The target is a CesT family type III secretion system chaperone from Shewanella sp.

Target sequence: MSDSFSGTRSGSFTGTRPLHQQTVSAWISSIGQDRGLPLNLGEDGHCSLQCGDELQCIIEVPADDETQAVFLYIPLLSLPENDAAQLALTKAALELNMFGLETGGSQISLDNRTQHLVLSFAAQVEMLDEELFRQILGDFLDMGVSLHAKFLELSEQSLPSQHIKPATNSIIV

Starting minibinder: MKVKLKPGPKSYKLEISEKEAEDPEKVLKKTKYYDGISYWLVRKYNGKYYLFFFVDDEYDPDEDN

All structures and binding outcomes described here are computed predictions, not experimental measurements.

In trial 1, the P7→A, G8→S mutant is predicted to bind less avidly than its parent, the starting design, and is discarded. In the parent's first strand, P7 rests against target L39, and the G8 backbone hydrogen-bonds to that of target S48. The mutant cannot be placed reliably. Both mutations alter backbone preferences and may disturb this pairing, but their effects are not separable.

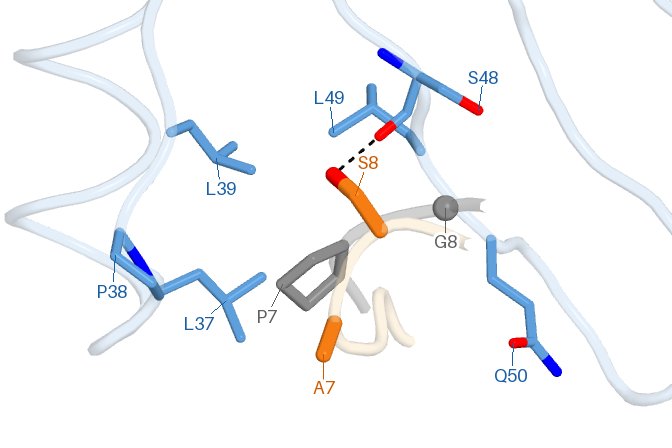
P7→A and G8→S near target L39 and S48, with old side chains gray, new ones orange and target residues blue. These views use one predicted model apiece and draw its polar contacts as dashes; some don't hold up in repeat predictions, and the text doesn't count them.

Carrying Y39→F, the binder of trial 2 is expected to interact far more weakly than the parent, which is kept. Y39, in the third strand, lies against target P75, T114 and H116 and hydrogen-bonds to D111. Phenylalanine lacks only the hydroxyl, yet no dependable binding mode emerges, suggesting that the polar tip matters.

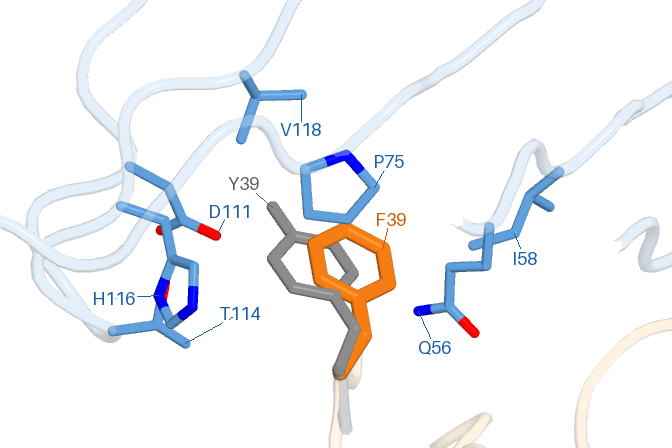
Y39→F with target P75, D111, T114 and H116.

Trial 3 introduces Y39→K, which is computed to destabilize binding and is not retained. The lysine gives up the tyrosine's partners and hydrogen-bonds instead to target Q56 and the E54 backbone. Binder K4 also loses its backbone bond to target G52. The new polar contacts apparently do not compensate.

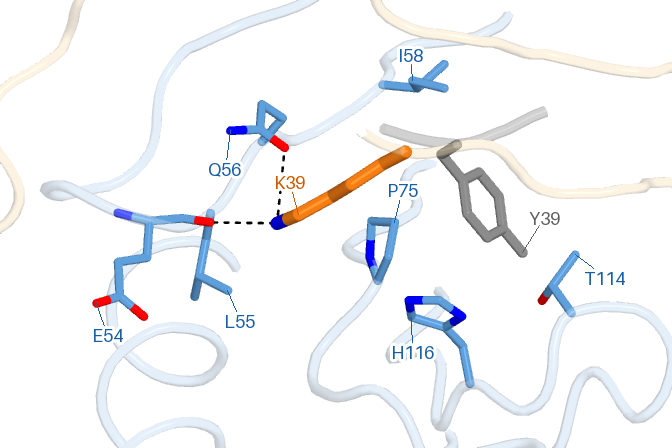
Y39→K with target E54, Q56, P75 and H116.

For Y39→R with F52→Y, in trial 4, the prediction is a large loss of affinity, and the parent stands. Besides removing the tyrosine's contacts, the pair adds a hydroxyl where F52, in the fourth strand, meets target D44 and H46. The resulting complex is too uncertain to show which mutation is responsible.

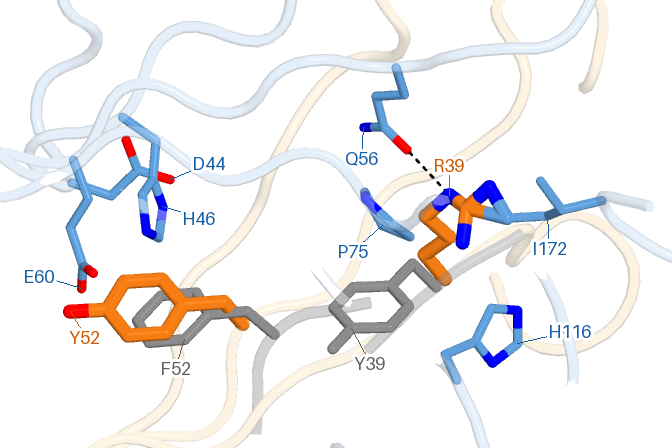
Y39→R and F52→Y with target D44, H46, P75 and H116.

In the modelled complex of trial 5, the V3→Y variant binds about as favorably as the parent and is not adopted. V3, in the N-terminal loop, touches target helix residues L141 and V145. Tyrosine keeps these, reaches C51 and hydrogen-bonds to D142, while binder K2 loses its backbone bond to D142. The site seems to accept a larger side chain without rewarding it.

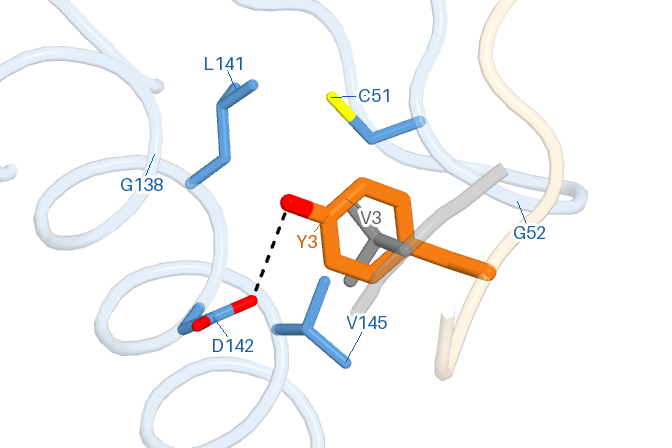
V3→Y with target C51, L141, D142 and V145.

The K6→R, P9→Q, F54→A variant of trial 6 is predicted to associate less readily than the parent and is dropped. R6 preserves the backbone pairing with target Q50 and adds a bond to the G52 backbone. However, Q9 only grazes target S48 and Q56, which P9 engaged, and A54 gives up the ring's packing on S48, Q56 and I58. Binder Y39 also loses target D111. These losses plausibly outweigh the gain.

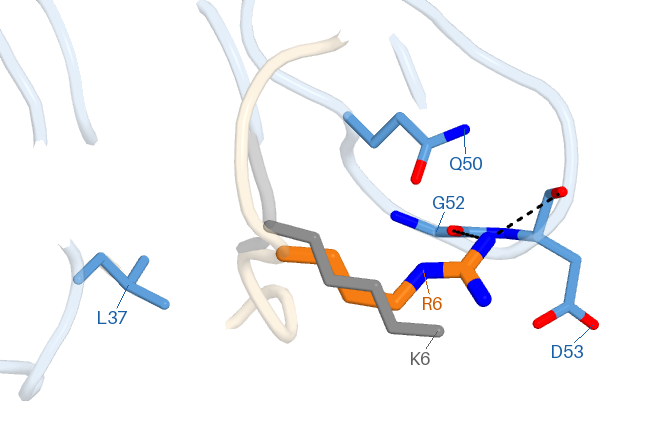
K6→R with target Q50 and G52.

In trial 7, the K6→N, A21→R, Y45→R mutant is expected to bind more avidly than the parent and becomes the new parent. N6 keeps the backbone bond to target Q50. In the third strand, R45 replaces the tyrosine's hydrogen bond to target E60 with a salt bridge and bonds to the D44 backbone, while binder K13 gains a salt bridge with D44. In the binder's helix, R21 brings a like charge near target R113, where A21 made a backbone bond. Better charge pairing with the acidic residues is a likely explanation, although no mutation is tested alone.

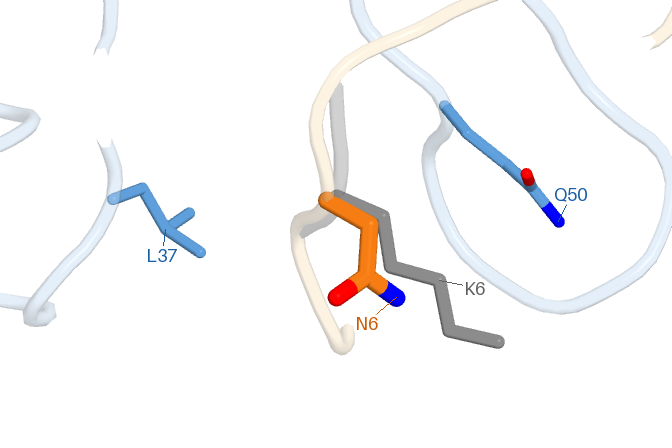
K6→N with target L37 and Q50.

With M1→Y, Y39→F and R43→Y, the binder of trial 8 forms a far weaker predicted interaction than the parent, which remains unchanged. Y1 touches target R35 and G138 but lacks the methionine's contact with L141. F39 still rests on target P75 and H116 without the hydrogen bonds to D111 and T114. Y43 bonds to target H46 but forfeits the salt bridge with E60. The result agrees with trial 2, though any of these losses may contribute.

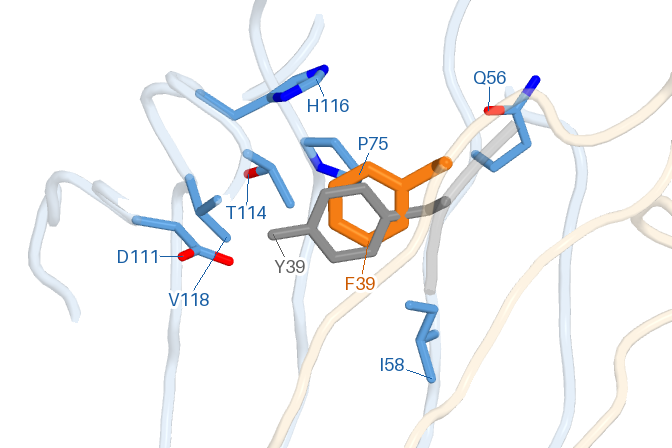
Y39→F with target P75, D111, T114 and H116.

Trial 9 introduces Y39→E, which is computed to be roughly neutral for binding and is not carried forward. Of the tyrosine's partners, glutamate retains only target P75. Elsewhere, binder S11 bonds to target H46, and binder K13 moves its salt bridge from D44 to E60. These shifts may compensate, but the contacts do not clearly explain the tolerance. The bond to D111 is evidently not indispensable in the models.

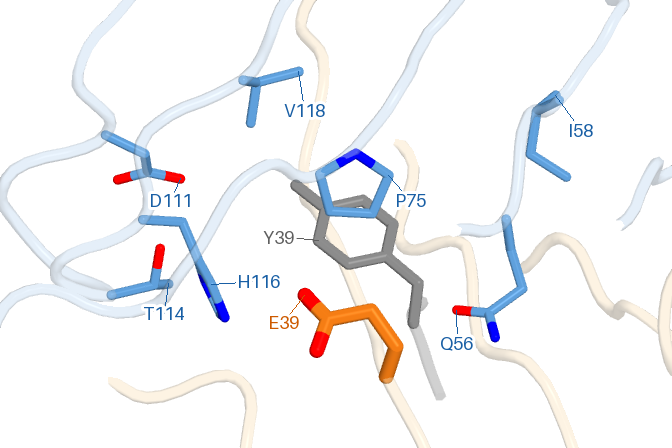
Y39→E with target P75, D111, T114 and H116.

For Y39→M, in trial 10, the prediction is a large loss of affinity, so tyrosine stays. No trustworthy arrangement of the complex is found. Like phenylalanine, methionine offers nonpolar bulk without a good hydrogen-bonding tip, which suggests that greasy contact alone is insufficient beside target D111 and T114.

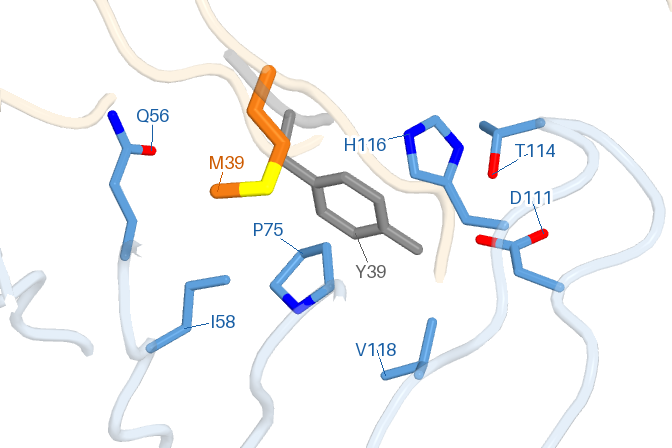
Y39→M with target P75, D111, T114 and H116.

As modelled in trial 11, the L41→V, R43→E, F54→H variant binds far less favorably than the parent and is set aside. In the parent, L41 touches target H46, R43 pairs with E60, and F54 covers S48, Q56 and I58. The variant's placement is unresolved. Repulsion between E43 and target E60 is plausible, as is poorer packing by the shorter valine or more polar histidine.

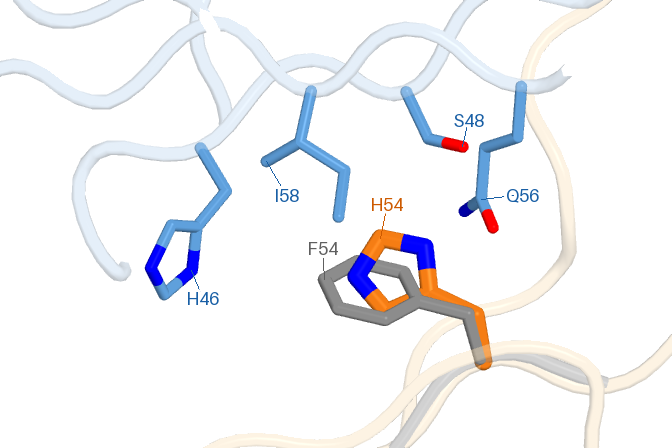
F54→H, with the variant laid onto the earlier design's pose, near target H46, S48, Q56 and I58.

The P7→K variant of trial 12 is predicted to associate more readily than the parent and replaces it. P7 touches target L37 and L39, whereas K7 touches only L39, so the contacts do not explain the gain. One possibility is that removing proline's backbone constraint helps the first strand pair with the target.

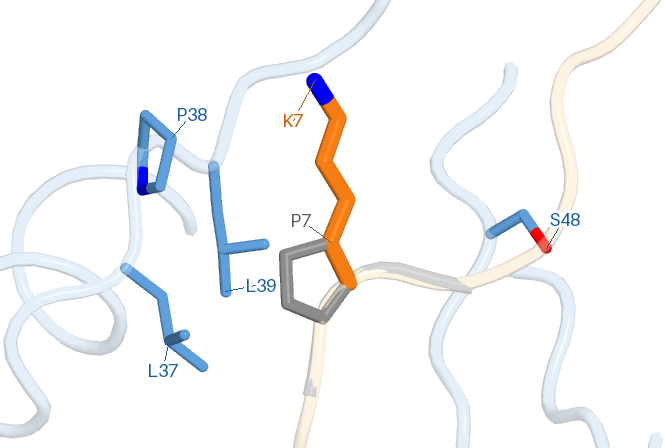
P7→K with target L37 and L39.

In trial 13, the K7→F, Y39→S mutant is expected to bind far less avidly than the parent and is discarded. It has no well-defined position on the target. Serine is probably too short to reproduce the tyrosine's contacts with target P75, D111, T114 and H116. The effect of substituting a ring for the lysine beside target L39 cannot be judged separately.

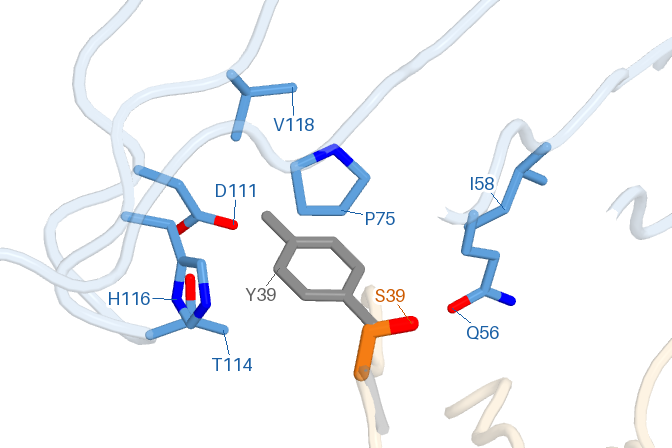
Y39→S, with the variant laid onto the earlier design's pose, near target P75, D111, T114 and H116.

Carrying L41→F and D56→Y, the binder of trial 14 forms a stronger predicted interaction than the parent, and both mutations are kept. L41, in the third strand, only skims target H46, whereas the larger F41 lies against both H46 and I58. Binder position 56, in a loop, makes no lasting contact before or after. Fuller packing at position 41 is the likelier cause, although it is not isolated.

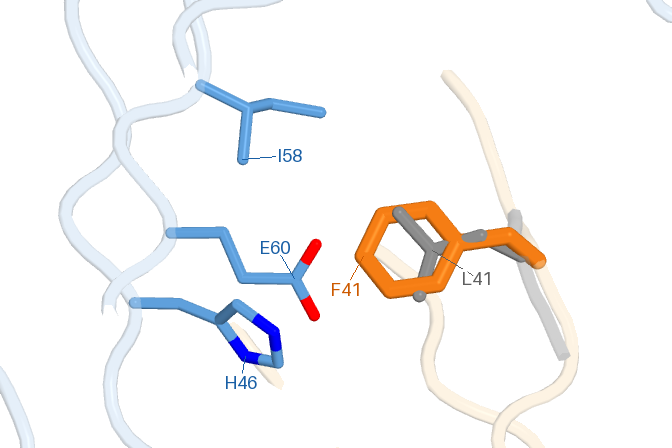
L41→F with target H46, I58 and E60.

Trial 15 combines K2→Y, S11→K and F54→L, a set computed to destabilize binding greatly and therefore not retained. K11, in the second strand, gains a salt bridge with target D44 and packs on H46, which serine hardly reached. Y2, however, nearly loses the lysine's contact with target D142, and L54 keeps I58 but not H46 or S48. Binder V3 and K7 also lose contacts with target D142 and L39, respectively. The added salt bridge seems unable to offset this.

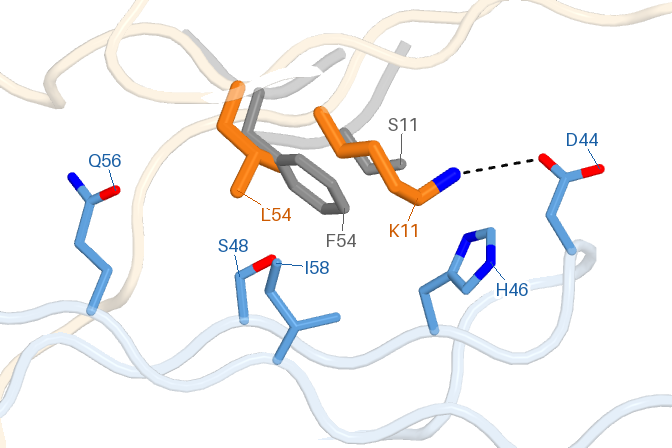
F54→L and S11→K with target D44, H46, S48 and I58.

For R43→F with R45→Q, in trial 16, the prediction is a large loss of affinity, and the parent is kept. F43 packs against target Y73, S109, V118 and S120, while Q45 hydrogen-bonds to E60 and Y73 and touches F71. Both arginines' salt bridges with E60 disappear, however, suggesting that neutral contacts substitute poorly for charge pairing here.

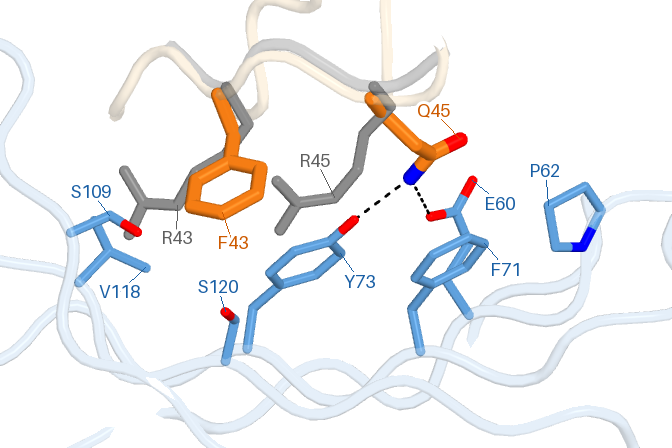
R43→F and R45→Q, with the old binder laid onto the new pose, near target E60, F71, Y73 and V118.

The best design overall is that of trial 14, which carries K6→N, P7→K, A21→R, L41→F, Y45→R and D56→Y. It is predicted to bind far better than the starting design, with a confidently modelled interface.

Final sequence: MKVKLNKGPKSYKLEISEKEREDPEKVLKKTKYYDGISYWFVRKRNGKYYLFFFVYDEYDPDEDN

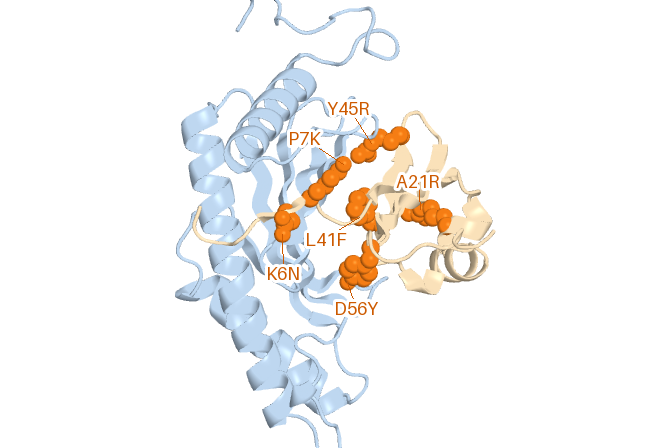
The final complex, with the target pale blue, the binder pale orange and side chains that differ from the start as orange spheres.

The predictions favor a binder whose residues 4, 6 and 8 pair through the backbone with target G52, Q50 and S48, with lysine preferred to proline at position 7. Nonpolar side chains at binder positions 1, 3 and 5 cover the surface around target L49, L141 and V145, and extra bulk at position 3 brings no predicted benefit. The favored designs place phenylalanines at positions 41, 52 and 54 around target H46, with F41 and F54 also reaching I58. They present R43 and R45 to target E60, and K13 to D44. At position 39 the predictions favor tyrosine, which combines packing with hydrogen bonds to target D111 and T114; glutamate is the only replacement tried that holds level.

Phenylalanine, methionine and lysine at position 39 are best avoided, as each lowers predicted binding by itself. The predictions also disfavor replacing F54 and neutralizing or reversing the charges facing target E60, although that evidence comes from combined mutations.